User: A phenylalanine on a proline-rich loop stands out at the site this antibody Fv is modelled against, on a CGGC domain-containing protein from Thermodesulfobacteriota.

Target: MKKAGIIRCLNTEAMCPGTACFKMAKEGKMGFESVGSVEVIGHVTCGGCPGKQILPRAEKMIEKGAEVIVLSSCIVGKHPGGRYYPCPFLPQIKQILETHIRDKAQIIYGTH

Starting Fv: VH: QVQLQQSDAELVKPGASVKISCKASGYSLTRNILHWAKQKPEQGLEWIGYIYPYQDQIKYNEKFKGKATLTADKSSSTAYMQLNSLTSEDSAVYFCKRIKGEHWGQGTTLTVSS VL: DIQMTQSPASLSVSVGETVTITCRASENIEKYLAWYQQKQGKSPQLLVYAGDELADGVPSRFSGSGSGTQYSLKINSLQSEDFGSYYCQHYLGLIWTFGGGTRLEIK

Computed backbone of the complex, before any changes:
């Protein structure tokens, strides 16, 4: 079972406890289908717009043993049944993560 | 449910100041960026600036520096825009909008009558 | 500052027609572009974000396209409720610039 770190949108943190993300991670469903069931070892926010803290937070979780870094659906802007308005800075966030950590961890875009 | 409720229409005299409010419910005002925009009658939309209370960050469109002042009150979940030294050019509808999501405030009509 | 040039300024069309509105940015805005519909006396309503992502609840007859400096909003099979004003808007770098708007009127 791989170890995963989840990064969520700061905007939604005040109102959303993240339980759907943990459920999908435990069951290996939705965004986690490519990796199966995972152990969530870290759960952090993006740190605020435009997301400058995402890379250092992802790197810290990798340092602590994360093999998978997951951007939650509240950042990615999701599937029809649970649609979120995507983070307006998602293109830059994807580029930064792909450039700096793709050789260190698998990156998943969306949890449910 | 996310809602941005703006203060009522204002009729003011030239030279005065006005403070327009935007009360947030259904989300955290402090953890979101809130933008403000102006729309004169029969004209397009014009960006005024934004406030981001979480990072104590405020940015203005250069055209509105000195005209507009953005603030937020975390305890009442209310953002404010003060407009100073009003002239007829400030007569417009003013909107607040959070960066993420679909909803705008309903707009506040300001009429500056000479 | 990034300038947004929206065309046409107005358009008179009939129900059932297909309409395309365009927006050109003075610089590459990397698909940080939104489209809004505004009915008279109402707030703008989001139609499209990120250049081509349809907002929740917006009918599929609306679509956005484009990249770089050129973007379009297409309305297929126009309905009577689609008349009003339309605006493009870039949001690159947390800065907003709106296009000049398009007034869509019934012929």
């Amino acid at each position: 079972m791989k170890k995963a770190g989840i990064i969520r949108c700061l905007n939604t943190e005040a109102m959303c406890p993240g339980t759907a993300c943990f459920k999908m991670a435990k069951e290996g469903k939705m965004g986690f289908e490519s990796v199966g069931s995972v152990e969530v070892i870290g759960h952090v926010t993006c740190g605020g717009c435009p997301g400058k803290q995402i890379l250092p937070r992802a790197e810290k979780m990798i340092e602590k043993g994360a093999e998978v870094i997951v951007l939650s659906s509240c950042i990615v802007g999701k599937h029809p049944g649970g649609r979120y308005y995507p983070c307006p800075f998602l293109p830059q966030i994807k580029q930064i993560l792909e450039t700096h950590i793709r050789d260190k961890a698998q990156i998943i875009y969306g949890t449910h | 449910q996310v809602q941005l409720q703006q203060s009522d229409a204002e009729l003011v005299k030239p030279g005065a100041s006005v403070k327009i409010s935007c009360k947030a419910s259904g989300y955290s005002l402090t953890r979101n960026i809130l933008h403000w925009a102006k729309q004169k009658p029969e004209q397009g939309l014009e960006w005024i600036g934004y406030i981001y209370p979480y990072q104590d960050q405020i940015k203005y469109n250069e055209k509105f520096k000195g005209k507009a002042t953005l603030t937020a009150d975390k305890s009442s979940s209310t953002a404010y825009m003060q407009l100073n030294s009003l002239t007829s050019e400030d007569s417009a509808v003013y909107f607040c909008k959070r960066i993420k999501g679909e909803h705008w405030g309903q707009g506040t009509t300001l009429t500056v009558s000479s | 500052d990034i300038q947004m040039t929206q065309s046409p300024a107005s358009l008179s069309v009939s129900v059932g027609e297909t309409v395309t509105i365009t927006c050109r940015a003075s610089e590459n805005i990397e698909k940080y572009l939104a489209w809004y519909q505004q009915k008279q006396g109402k707030s703008p309503q989001l139609l499209v974000y990120a250049g081509d992502e349809l907002a929740d609840g917006v009918p599929s007859r609306f679509s956005g396209s484009g990249s770089g400096t050129q973007y379009s909003l297409k309305i297929n099979s126009l309905q009577s409720e689609d008349f009003g004003s339309y605006y493009c808007q870039h949001y690159l770098g947390l800065i907003w610039t709106f296009g000049g708007g398009t007034r869509l009127e019934i012929k």

What surrounds it?

Reply: That is target F89, touched by HC I99, LC Y32 and LC L94. HC and LC mark the heavy and light chains, each numbered sequentially. Every structure and verdict here comes from prediction, with nothing measured. Each round is compared with the parent sequence, the best design so far.

User: HC E102, in CDR-H3, has no steady target contact. Does HC E102P give better predicted affinity?

Reply: Yes, better, and it joins the parent sequence. The proline rests against target Y85, while LC L46 and LC Y49 lose that contact. Its nonpolar ring probably suits the aromatic surface better than a carboxylate does.

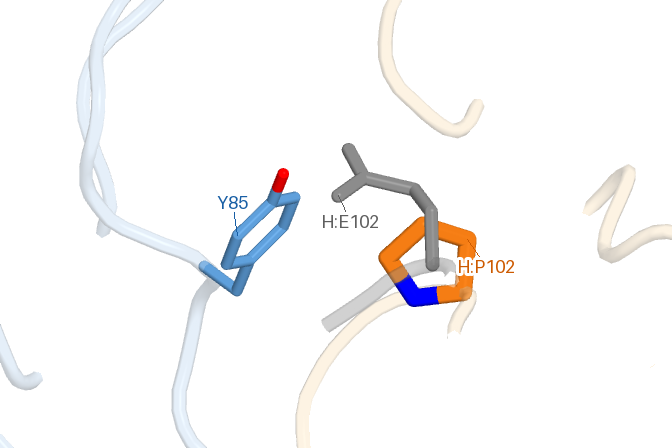
HC E102P beside target Y85, with the old side chain gray, the new one orange and the target blue. Throughout, dashed lines are the polar contacts of just the one model drawn; the text goes by what most predictions agree on, which may be fewer bonds.

User: HC Y54 touches target L10, HC G101 grazes target Y85, LC Y49 meets target P86, and LC L94 meets target F89. Is complex formation favored or disfavored by HC Y54M, HC G101D, LC Y49L and LC L94T?

Reply: Strongly disfavored in the prediction, so the parent sequence stays. No reliable pose emerges. Losing aromatic and nonpolar surface may be responsible, but no single replacement can be blamed.

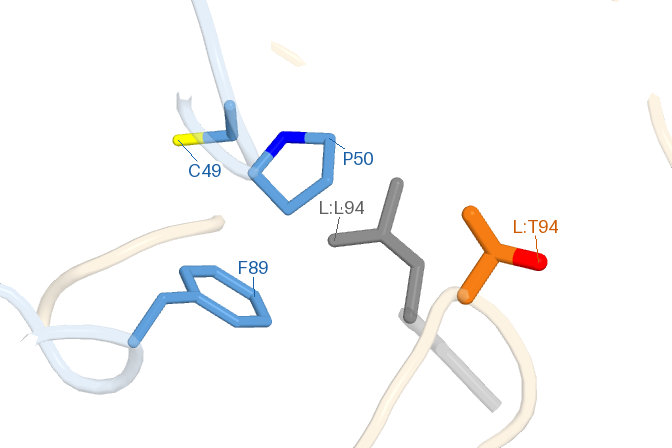
LC L94T laid onto the parent's pose, near target C49, P50 and F89.

User: At those same contacts with target L10 and F89, are HC Y54E and LC L94I deleterious?

Reply: Yes, the pair is predicted to be deleterious and is dropped. LC I94 keeps target F89 and adds P50, but HC E54 has no steady partner. Uncovering the hydrophobic target L10 seems the likelier cost.

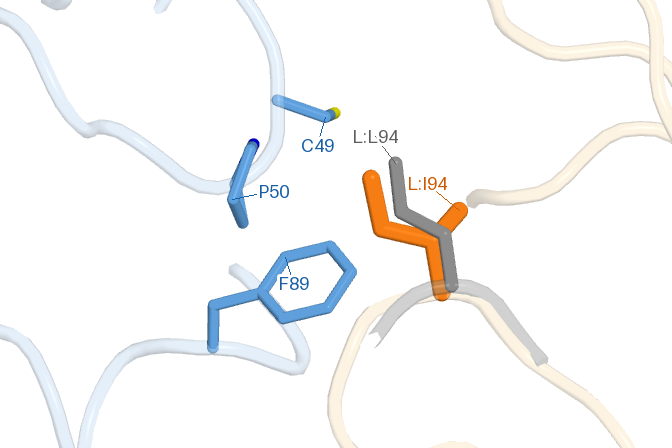
LC L94I with target C49, P50 and F89.

User: HC P53, in CDR-H2, makes no lasting contact. Is binding worse or better with HC P53S?

Reply: Neither; predicted binding is unchanged, and proline stays. Serine also sits clear of the target. HC Q55 gains a hydrogen bond to the backbone of target G47, without evident benefit.

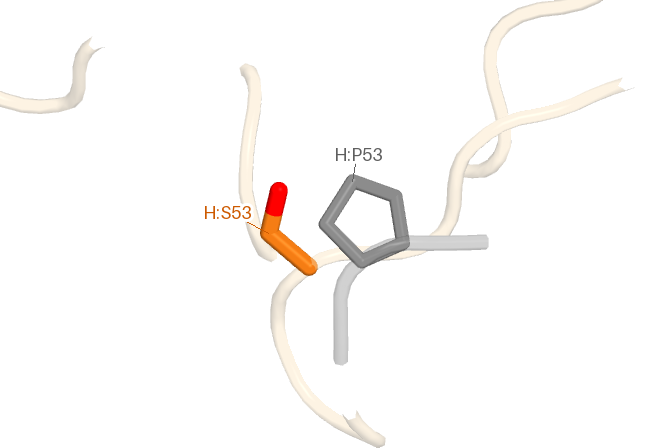
HC P53S, with no target residue close enough to draw.

User: LC L54, in CDR-L2, also lacks a steady partner. I'm curious whether LC L54P leaves the target bound more firmly.

Reply: No, about as firmly in the model, so it is not kept. Proline makes no contact either, which may explain why its backbone constraint is tolerated.

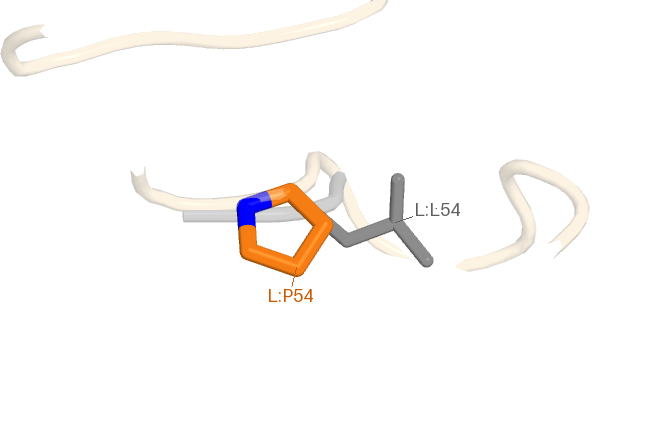
LC L54P, with no target residue within drawing range.

User: Does LC L54I, at that same noncontacting position, improve on the parent sequence's affinity?

Reply: No, predicted affinity is about equal, and leucine remains. Isoleucine stays off the target. The HC Q55 bond to target G47 appears and LC L94 reaches target P50, with no clear gain.

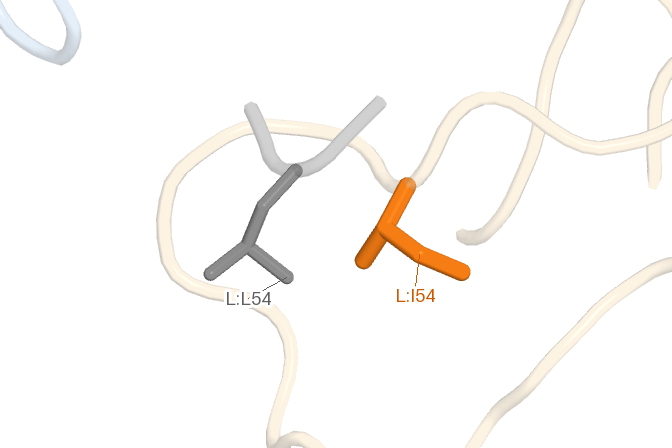
LC L54I, with no target residue near enough to show.

User: Is complex formation favored or disfavored by a polar replacement there, LC L54Q?

Reply: Neither, by prediction, so the parent sequence stands. Glutamine finds no partner, and the same distant contacts appear as with isoleucine. This position seems indifferent because it lies outside the interface.

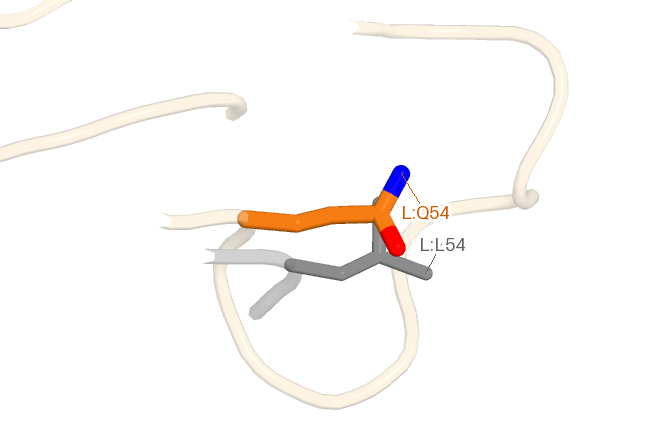
LC L54Q, with no target residue close enough to appear.

User: HC I33 grazes target C49, while HC I99 lies against target C49 and F89. Are HC I33V and HC I99L deleterious?

Reply: No, they are computed to be neutral and are not adopted. HC V33 settles against target C49, HC L99 keeps both partners, and HC Q55 bonds to target G47. These conservative replacements probably offer much the same nonpolar surface.

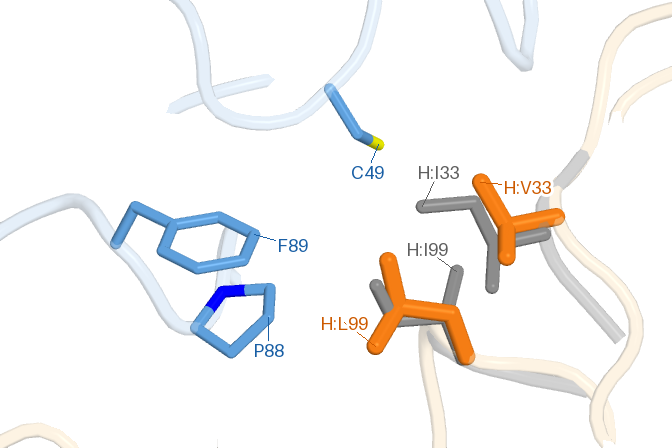
HC I99L and HC I33V with target C49, P88 and F89.

User: HC R31 forms a salt bridge with target E13. LC Y32 touches target F89 and hydrogen-bonds to Q92, while HC Y54 and LC L94 cover target L10 and F89 respectively. Is binding worse or better with HC R31K, HC Y54E, LC Y32P and LC L94V?

Reply: Predicted binding is far worse, and the set is discarded. The complex cannot be placed with confidence. Proline might distort CDR-L1, and glutamate may again suit target L10 poorly, but the effects are inseparable.

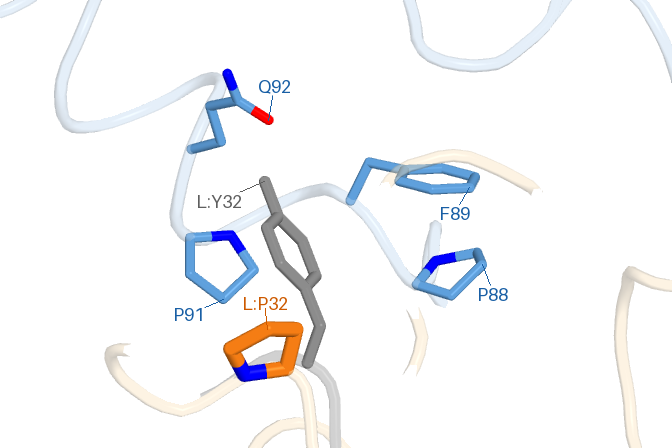
LC Y32P laid onto the parent's pose, near target P88, F89, P91 and Q92.

User: So HC R31 still pairs with target E13, and LC Y32 with target F89 and Q92. HC D56 and LC G93 have no steady contacts. Would HC R31L, HC D56G, LC Y32I and LC G93N hold the target more firmly?

Reply: Yes, more firmly in the prediction, and all four enter the parent sequence. HC L31 lies against target L10 and A14. LC I32 still touches target F89 and Q92, without the tyrosine's hydrogen bonds. HC G56 contacts nothing, and LC N93 just brushes target K52.

Elsewhere, LC E30 hydrogen-bonds to target Q92, LC K31 meets target P91 and LC L94 reaches target P50, while HC Y52 loses its bond to target C49. Broader nonpolar packing plausibly outweighs the lost polar interactions, though the credit belongs to the group.

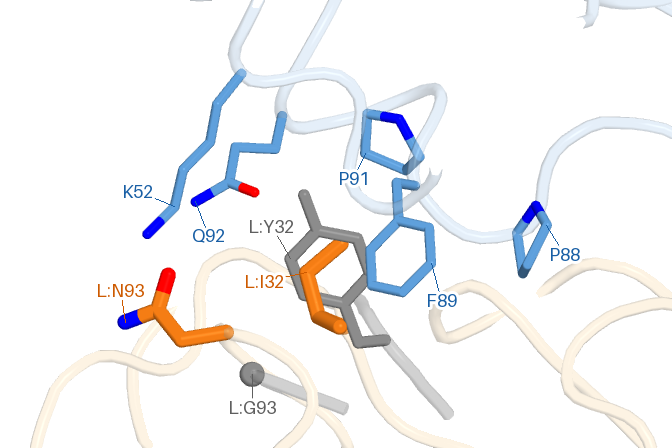
LC Y32I and LC G93N with target K52, P88, F89, P91 and Q92.

User: With HC Y54 on target L10 and LC N93 brushing target K52, do HC Y54M and LC N93T give better affinity?

Reply: No, poorer predicted affinity, so neither is kept. Methionine still touches target L10, while threonine has no partner. Despite some gains elsewhere, hydrogen bonds from HC N32 to target N11 and HC K100 to target Y85 disappear. A flexible chain may support this edge less well than a ring.

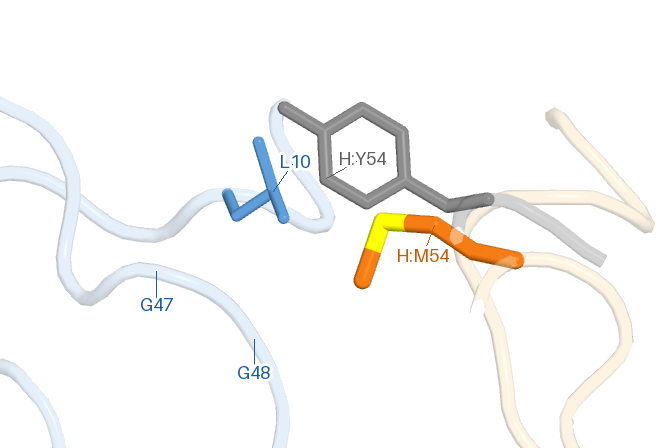
HC Y54M with target L10, G47 and G48.

User: HC G101, in CDR-H3, only skims target Y85. Does HC G101H favor or disfavor the complex?

Reply: The modelled complex is disfavored, and glycine stays. Histidine reaches target P88, but HC K100 loses target P86 and LC K31 loses target P91. The added bulk probably displaces neighboring packing.

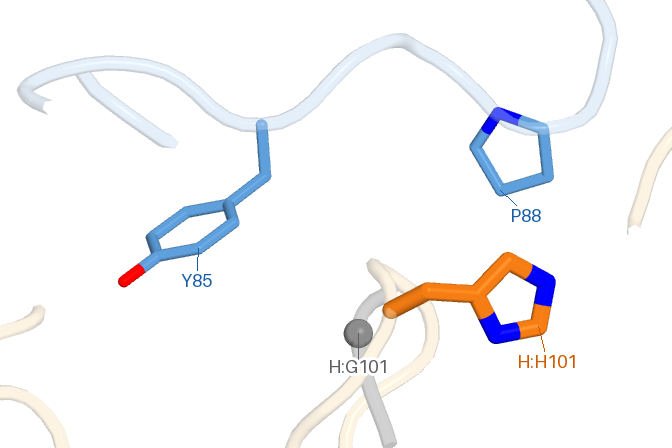
HC G101H with target Y85 and P88.

User: Nearby, HC H103 leans on target Y85. Is HC H103Y deleterious?

Reply: No, it is predicted to be neutral, and histidine is retained. The tyrosine has no steady contact, and HC K100 stops packing against target Y85 and P86. LC Y49 picks up target Y85, perhaps compensating.

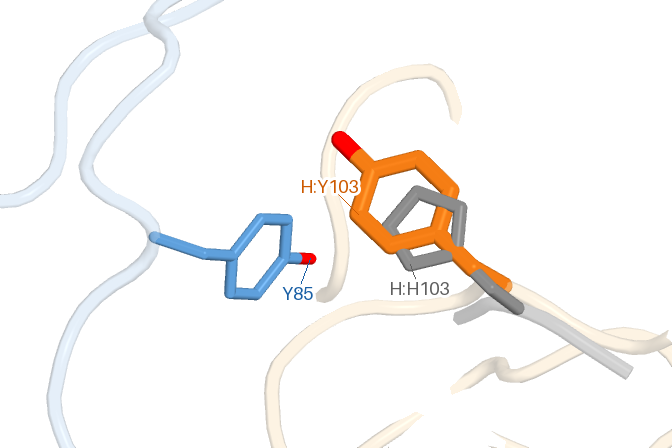
HC H103Y with target Y85.

User: HC Y52 sits against target G48, and LC L94 against target C49, P50 and F89. Is binding worse or better with HC Y52L and LC L94K?

Reply: Far worse by prediction, with no trustworthy pose, so both are rejected. Putting a charge in a nonpolar patch is probably costly, as may be removing a flat ring from the glycine's backbone.

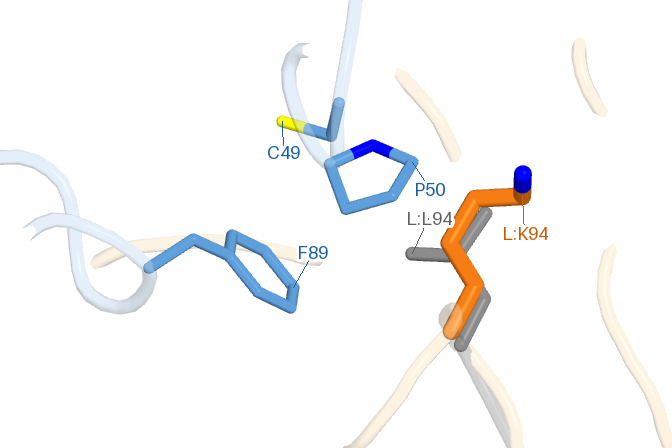
LC L94K laid onto the parent's pose, near target C49, P50 and F89.

User: Framework residue LC Y49 touches target P88. LC Y91 covers target P88 and F89 and hydrogen-bonds to that proline's backbone. I wonder whether LC Y49R and LC Y91R tighten the hold.

Reply: No, the expected hold is looser, and both tyrosines stay. LC R49 shifts to target P86, while LC R91 only grazes target P88 and F89, without the hydrogen bond. Bonds to target N11 and Q92 also vanish. Aromatic rings likely fit this proline-rich loop better than flexible, charged chains.

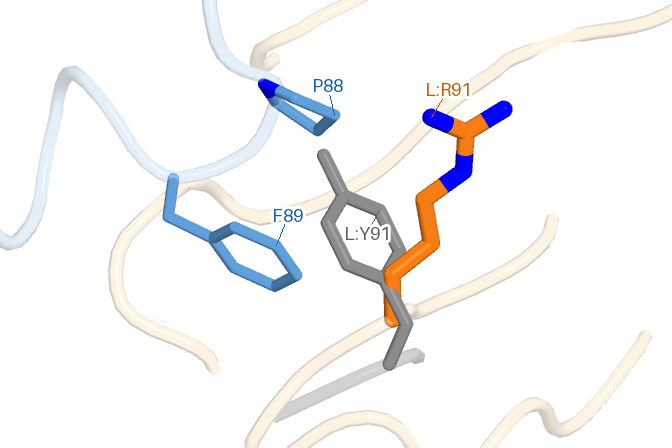
LC Y91R with target P88 and F89.

User: LC N93 scarcely reaches target K52. Does reverting it with LC N93G improve affinity?

Reply: No, computed affinity is about equal, so asparagine remains. Glycine makes no contact, and HC Y52 regains its bond to target C49. This suggests the asparagine contributed little to the round that introduced it.

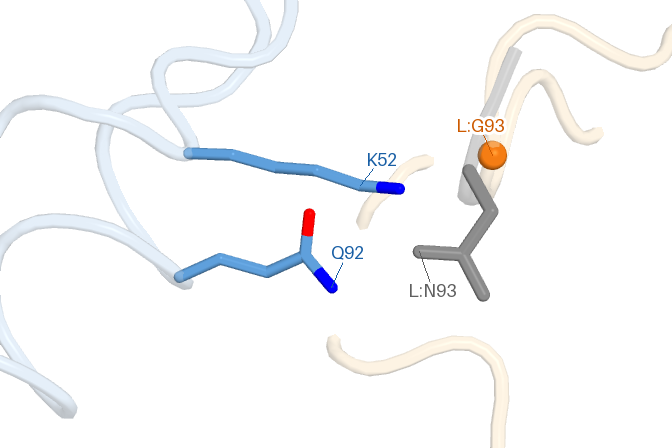
LC N93G with target K52 and Q92.

User: HC I33 skims target C49, HC Y52 meets target G48, HC P102 meets target Y85, and LC Y91 holds target P88 and F89. Is the complex favored or disfavored by HC I33V, HC Y52F, HC P102E and LC Y91F?

Reply: Heavily disfavored in the model, with no dependable pose, so the parent sequence stands. Undoing the helpful proline and removing hydroxyls capable of hydrogen bonding could both contribute.

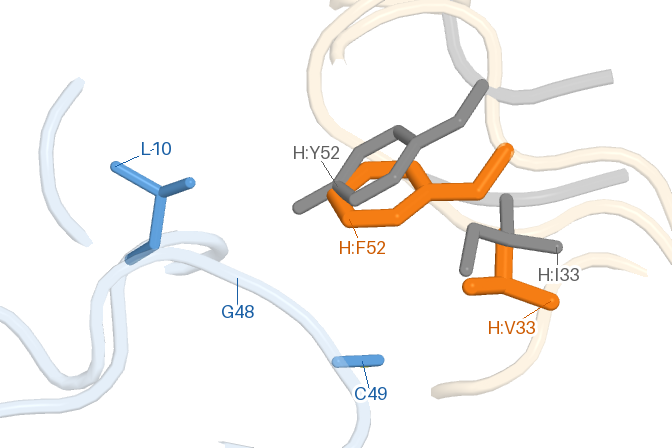
HC Y52F and HC I33V with target L10, G48 and C49.

User: HC I33 still grazes target C49, and HC I99 touches target C49 and F89. Are HC I33V and HC I99L deleterious in the current parent sequence?

Reply: No, they are predicted to be advantageous, and both are kept. Their own contacts are essentially unchanged. HC Y52 and HC K100 now press against target C49, and HC Y52 bonds to its backbone. HC K100 gives up its bond to target C74 and its packing on target Y85 and P86. The pair was neutral earlier, so its benefit appears to depend on the replacements adopted since; the contacts do not clearly explain why.

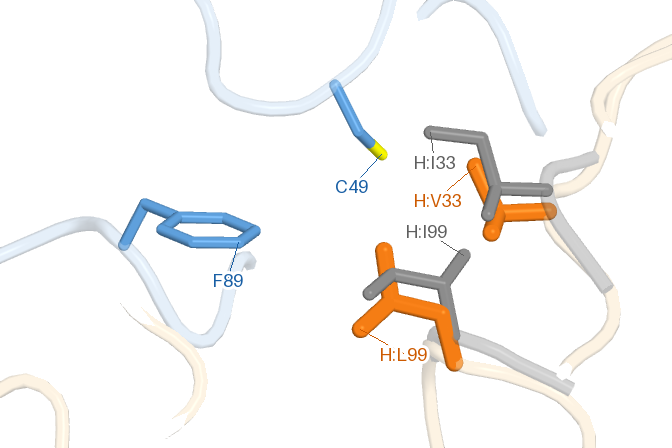
HC I99L and HC I33V with target C49 and F89.

User: Which design comes out best overall?

Reply: This latest one, which is predicted to bind far better than the start and has a confidently modelled interface. It carries HC R31L, I33V, D56G, I99L and E102P, with LC Y32I and G93N.

Final Fv: VH: QVQLQQSDAELVKPGASVKISCKASGYSLTLNVLHWAKQKPEQGLEWIGYIYPYQGQIKYNEKFKGKATLTADKSSSTAYMQLNSLTSEDSAVYFCKRLKGPHWGQGTTLTVSS VL: DIQMTQSPASLSVSVGETVTITCRASENIEKILAWYQQKQGKSPQLLVYAGDELADGVPSRFSGSGSGTQYSLKINSLQSEDFGSYYCQHYLNLIWTFGGGTRLEIK

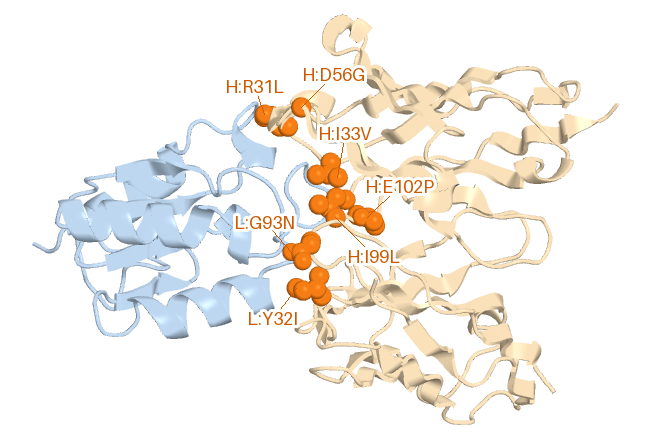
The whole final complex, with the target pale blue, the binder pale orange and side chains that differ from the start as orange spheres.

User: What does this target want from a binder?

Reply: The predictions favor nonpolar cover over target C49, P50 and F89, supplied by aliphatic HC L99, LC I32 and LC L94. They favor tyrosines at LC 49 and LC 91 against target P88, proline at HC 102 against target Y85, and HC L31 and HC Y54 around target L10. Hydrogen bonds to the target's backbone from HC Y52, HC K100 and LC Y91 accompany this packing, while LC E30 and LC E53 provide polar partners for target Q92 and K78.

They favor keeping HC 101 small and tolerate variety at LC 54. They argue against charge at HC 54, LC 91 and LC 94, and against replacing HC Y52, although those warnings rest on combined replacements.